Substitutions in a minibinder against a Streptomyces PadR regulator

The target is a Streptomyces protein containing the N-terminal domain of a PadR transcription regulator.

Target sequence: MSYPFRVTDATVDVVEALLSGDDELYGLKIAKSINRPSGSVVPILMRLEACGWVLSEWEQDGAVRGPRRRFYRLHADHVAEARRLVSERKTAPKKAHSGILQPGLGGAR

Its binding site has a helical face carrying G39, V42, P43 and M46, strands carrying W58 and R70, and an arginine-rich loop from R65 to R69. The binder is a 90-residue miniprotein that meets the target loop with its first helix and first strand, while further strands cover the rest of the site. All structures and binding outcomes here are computed by a predictive model, not measured.

Starting binder sequence: MSSEMYSRIIEAVERVLRRRGIDAEVKIDVMAGEKPGEEGVGVMAESKSNPALKLLAYIRLEGGRLLVKGVYVTIPNADELRRDLVEELN

A model of the two together, with the target as the first chain:
């Protein structure tokens, strides 16, 4: 598995939330939906945006200098990869092995 | 948190980045405090000329003071930037 970001449970939780099809996902909403702090979730979203998986835009007609919501969505080109990532977590056993081997498999990860 | 405090935060981030030669769009994202009585925001900055240069800072209002609770940056010298922001806000 080769992704442009470190794959953590928190990252996969964020990606799974983005796959929900909700067009009005903002950092706090995502954080609440996956039961994680917004201070953990928003840096993940920023990292996903930096690698091109996520697009974001500020809330239309928000306050000029006050708080507003930043909406996030998966880039269409990465939706299939995002689904695969989530699916792989659901079916993969957790391993702490260097070399990541299962019995009967070659030395590939 | 008052509108004057939002402006103060935005202007502080703008000044810190400008001293580093970065002209950025700076906006405030909605955040929640972890404890009763905590007020806070996420401040997001993006360079106008290079969108890959970004800053996210978590700012809390605690006891009448603006505290920097965390900084995520794609800009060099993150520790120095955090210290400059702390100084600029106070």
């Amino acid at each position: 598995m080769s992704y442009p970001f470190r794959v953590t449970d928190a990252t996969v939780d964020v990606v799974e939330a983005l796959l929900s099809g909700d067009d009005e996902l903002y950092g706090l909403k995502i954080a609440k939906s996956i039961n994680r702090p917004s201070g953990s979730v928003v840096p993940i979203l920023m990292r996903l945006e930096a690698c091109g998986w996520v697009l974001s835009e500020w809330e239309q007609d928000g306050a000029v200098r006050g708080p507003r919501r930043r909406f996030y969505r998966l880039h269409a080109d990465h939706v299939a990869e995002a689904r695969r990532l989530v699916s792989e977590r659901k079916t993969a056993p957790k391993k702490a092995h260097s070399g990541i081997l299962q019995p009967g498999l070659g030395g590939a990860r | 948190m008052s509108s004057e405090m939002y402006s103060r935060i935005i202007e502080a981030v703008e000044r810190v980045l400008r001293r580093r030669g970065i002209d950025a769009e700076v906006k405030i994202d909605v955040m929640a405090g972890e404890k009763p009585g905590e007020e806070g925001v996420g401040v997001m900055a993006e360079s106008k000329s290079n969108p890959a240069l970004k800053l996210l800072a978590y700012i809390r209002l605690e006891g009448g003071r603006l505290l920097v609770k965390g900084v995520y940056v794609t800009i060099p010298n993150a520790d120095e930037l955090r210290r400059d922001l702390v100084e600029e806000l106070n």

Each trial makes one substitution in the template, the best design so far, which at first is the starting binder.

Trial 1 makes I10T in the first helix, and predicted affinity decreases sharply. The isoleucine lies against target R65, whereas the threonine variant cannot be placed reliably on the target. A smaller, more polar side chain may give too little support where the helix meets the target loop.

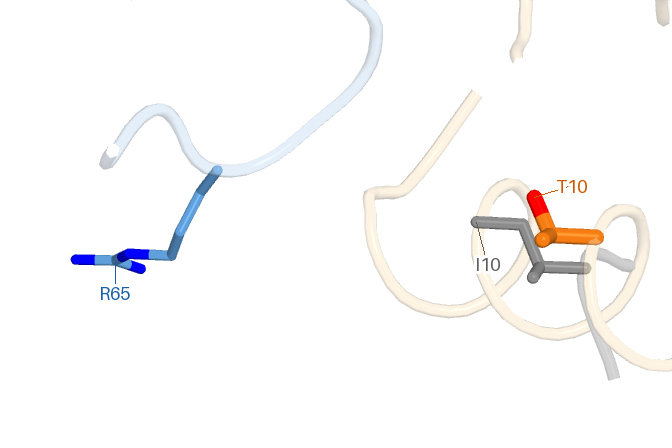
I10T beside target R65, with the old side chain in gray, the new one in orange and target residues in blue. Each close-up shows one of several predicted models, with close polar atoms joined by dashes; the text follows the consensus of the predictions, so the two can differ.

In trial 2, M44L in the second strand leaves predicted binding essentially unchanged. Methionine touches target W58 and R70; leucine keeps only W58, while binder E34 picks up target P37. Another hydrophobic side chain seems an adequate stand-in, but the template keeps M44.

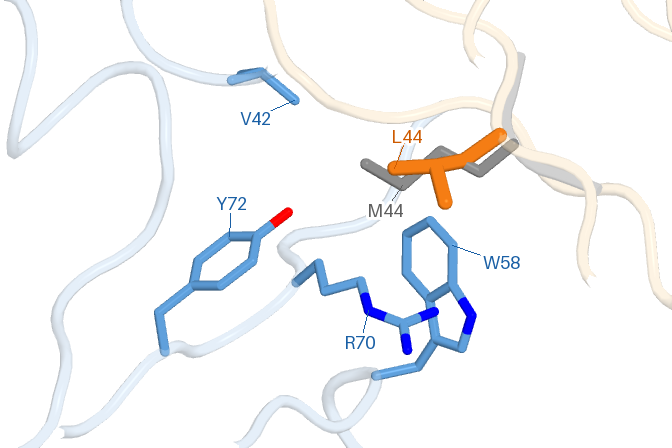
M44L among target V42, W58, R70 and Y72.

Trial 3, M44E, gives a far poorer predicted binder, with no dependable bound arrangement. Glutamate could in principle pair with target R70, but it also brings a charge to a spot where methionine rests on target W58. Since leucine is tolerated, the position probably needs nonpolar character.

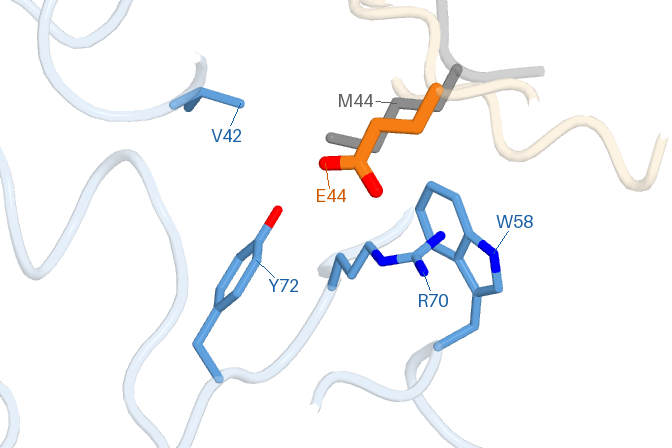
M44E laid onto the template's pose, with target V42, W58, R70 and Y72.

With I28R in the first strand, trial 4, computed binding goes down steeply. Binder I28 sits against target P67, and its backbone hydrogen-bonds to that of target R68. The variant's position is uncertain, but arginine plausibly suits the proline ring poorly and is unwelcome beside an already positive loop.

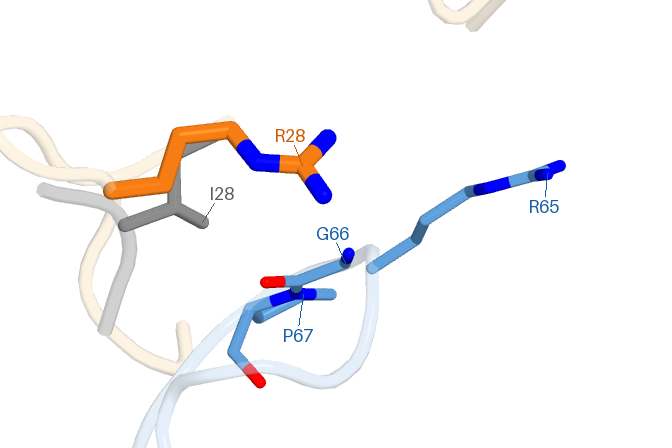
I28R beside target R65, G66 and P67.

Trial 5 places G33P in the loop after the first strand, and predicted binding is improved. Neither glycine nor proline holds a steady contact with the target. Elsewhere, binder I28 gains target G66, binder K54 gains target E49, and binder V30 trades target P67 for Y26. Proline restricts the backbone, so it may help indirectly by stiffening the loop. G33P joins the template.

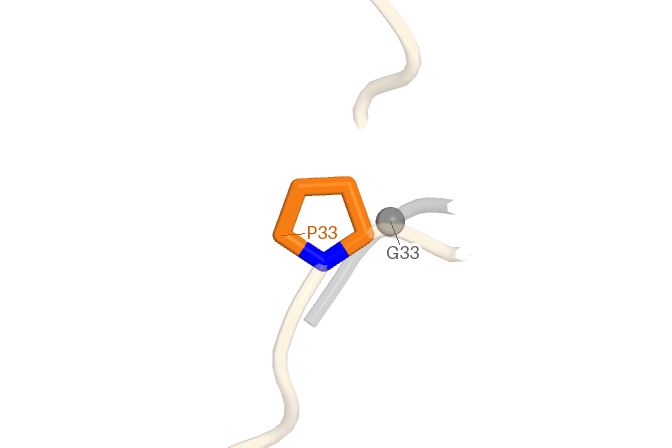
G33P, with no target residue close enough to be drawn.

Predicted affinity holds steady in trial 6, K54Q in the third strand. Lysine touches target M46 and forms a salt bridge with target E49, but lies near the like charge of target R70. Glutamine only grazes these residues. Losing an attraction and a repulsion together may roughly cancel, and K54 stays.

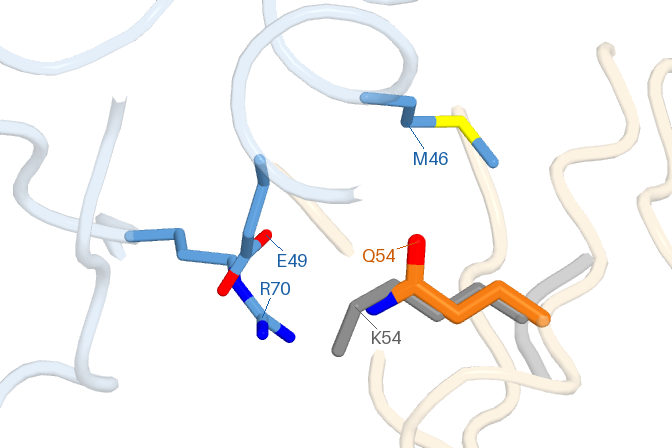
K54Q with target M46, E49 and R70.

Trial 7, I28Q, is expected to reduce affinity greatly. Isoleucine now lies along target G66 and P67, and with glutamine no convincing complex emerges. Glutamine is neutral, so charge repulsion alone cannot account for this position's sensitivity; the loss of a hydrophobic side chain is a likelier common cause.

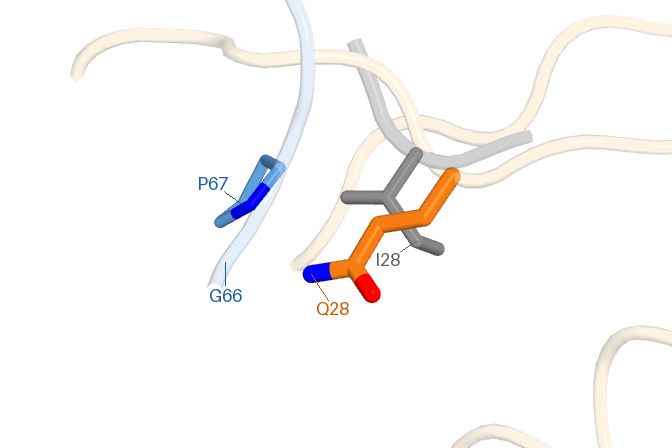
I28Q beside target G66 and P67.

Trial 8 makes I28F, and computed binding stays about level. Phenylalanine gives up target G66 but retains the contact with P67 and the backbone hydrogen bond to R68. The position appears to accept a larger, differently shaped side chain provided it is nonpolar. The template keeps isoleucine.

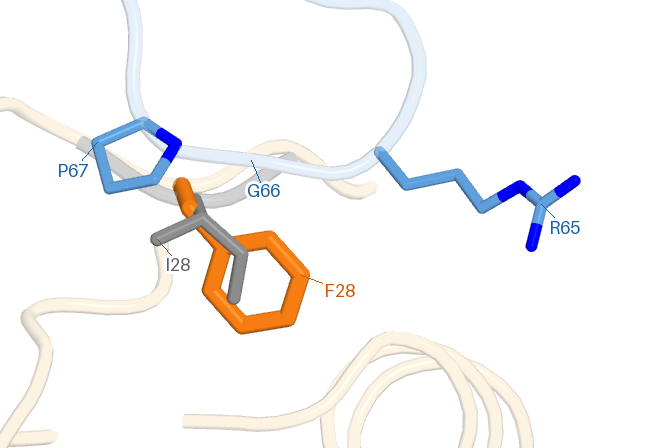
I28F beside target R65, G66 and P67.

In trial 9, D29L in the first strand, predicted affinity increases. Aspartate touches only target W58, while leucine reaches both W58 and V42. Nearby, the backbone of binder A32 gains a hydrogen bond to target S38, and binder V30 shifts from target Y26 and R69 to target L28 and P67; binder K54 loses its packing against target E49. Covering a hydrophobic patch with leucine instead of a carboxylate probably explains the gain, and D29L is carried forward.

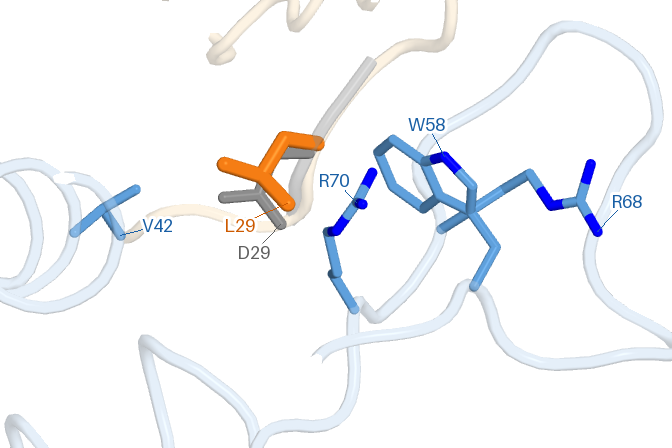
D29L among target V42, W58, R68 and R70.

Trial 10, Y58F in the third strand, is neither a better nor a poorer predicted binder. In the current template the tyrosine has no lasting target contact, whereas phenylalanine meets target G39 and P43. Among other shifts, binder M44 and Y72 lose touch with target M46, which may offset the new packing. The substitution is not kept.

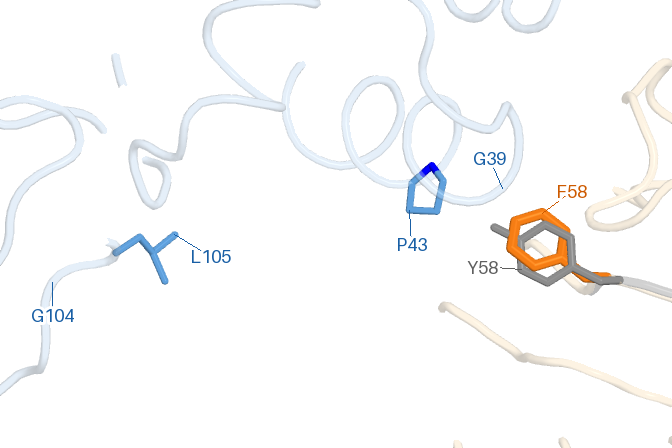
Y58F with target G39, P43, G104 and L105.

Predicted binding is strongly reduced by I28D in trial 11. Where isoleucine fits against target G66 and P67, aspartate leaves the binder without a reliable placement. Even a charge complementary to the target's arginines apparently cannot replace hydrophobic packing here.

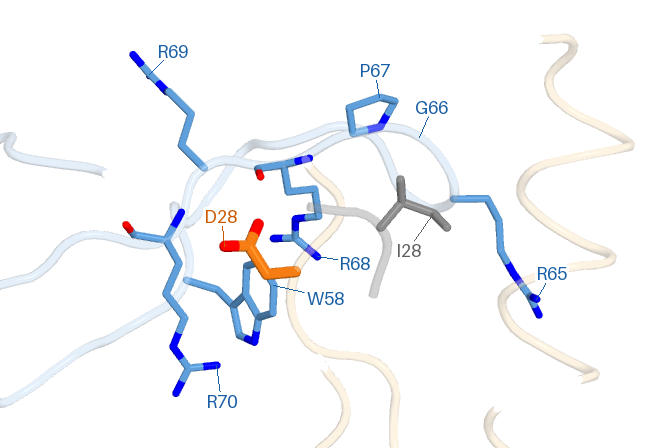
I28D laid onto the template's pose, with target W58 and R65 through R70.

Trial 12 makes E25D in the first strand, with no appreciable change in predicted affinity. Both acids merely brush target W58, so shortening the side chain seems to cost little. E25 remains.

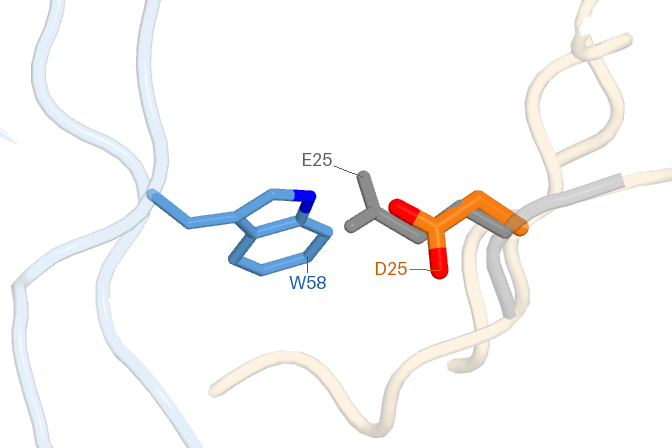
E25D near target W58.

For L56M in the third strand, trial 13, predicted binding is unchanged. Both side chains cover target V42, P43 and M46, suggesting that either nonpolar shape suits this helical surface. The template retains leucine.

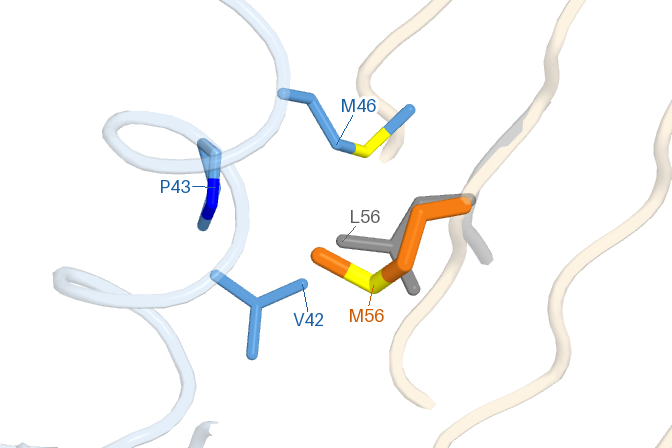
L56M against target V42, P43 and M46.

Trial 14, S7E in the first helix, is expected to leave affinity much as it is. Serine hardly reaches target R65, while glutamate lies against it and forms a salt bridge. Exposed ion pairs often yield little because water competes for both charges, and binder E11 already pairs with this arginine. S7 stays.

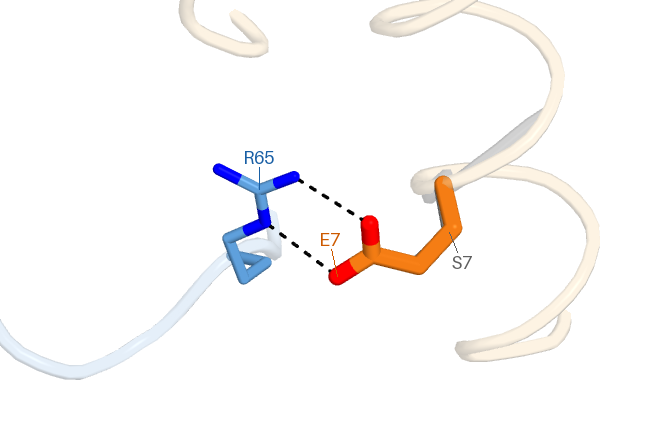
S7E beside target R65.

Computed binding barely moves in trial 15, E34D. Neither version of this binder loop residue makes a persistent contact with the target, and the charge is conserved, which fits the outcome. The template is unaltered.

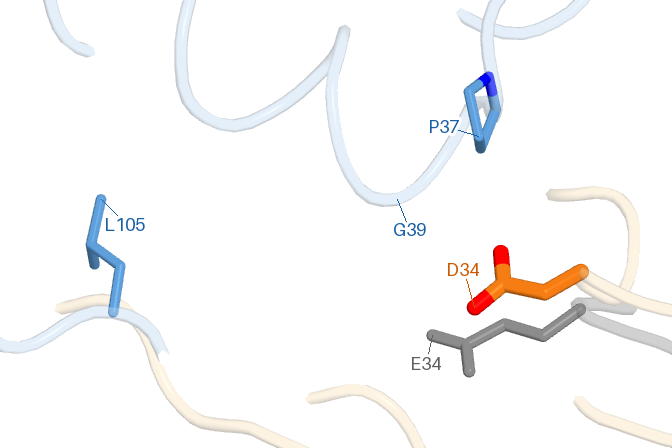
E34D with target P37, G39 and L105.

Trial 16 makes E25M, and predicted affinity is about the same. Glutamate's glancing contact with target W58 disappears, while binder V30 regains target R69. As with aspartate, the position seems too peripheral to matter much, and methionine is not adopted.

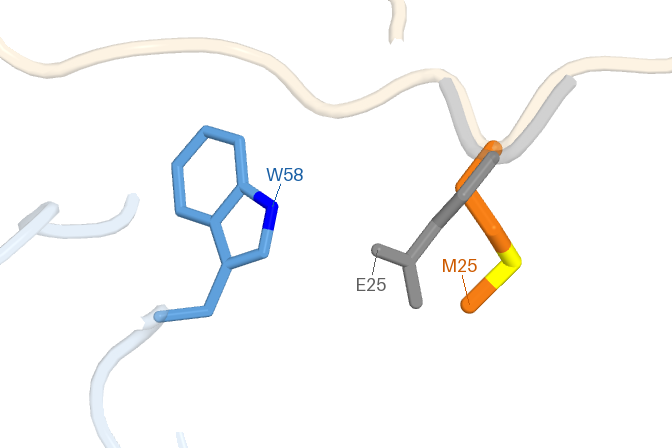
E25M near target W58.

Trial 17, V71K in the fourth strand, is expected to enhance affinity greatly. Valine has no stable target contact, whereas lysine reaches target G39; meanwhile binder M31 loses target S38. Glycine leaves an open spot on the target helix that a long side chain may cover, though this small contact does not fully explain so large a gain. V71K enters the template.

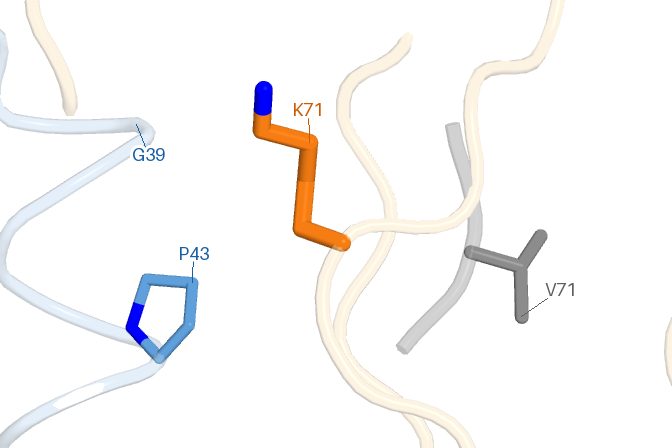
V71K beside target G39 and P43.

The best design overall combines G33P, D29L and V71K, and is a far better predicted binder than the start.

Final binder sequence: MSSEMYSRIIEAVERVLRRRGIDAEVKILVMAPEKPGEEGVGVMAESKSNPALKLLAYIRLEGGRLLVKGKYVTIPNADELRRDLVEELN

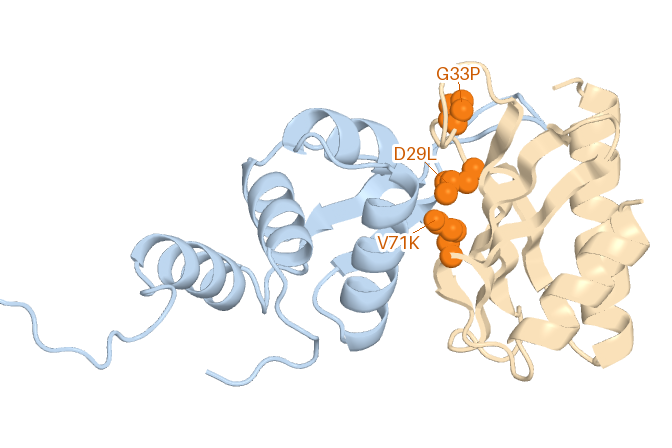
The whole final complex, with the target in pale blue, the binder in pale orange and the side chains that differ from the start as orange spheres.

Against this target, the predictions favor a binder strand that hydrogen-bonds to the backbone of target R68 through binder positions 28 and 30, surrounded by hydrophobic side chains. On the binder, that means isoleucine or phenylalanine at 28 against target P67, leucine at 29 over target V42 and W58, methionine or leucine at 44 on target W58, and leucine or methionine at 56 on the target helix. They also favor binder I10 beside target R65, proline at binder position 33, and lysine at binder position 71 reaching target G39.

The choices to avoid are polar or charged side chains at binder position 28, acids at 29 or 44, and threonine at 10. Although the site is rich in arginine, none of the added negative charges improves predicted binding, so preserving the nonpolar contacts comes first.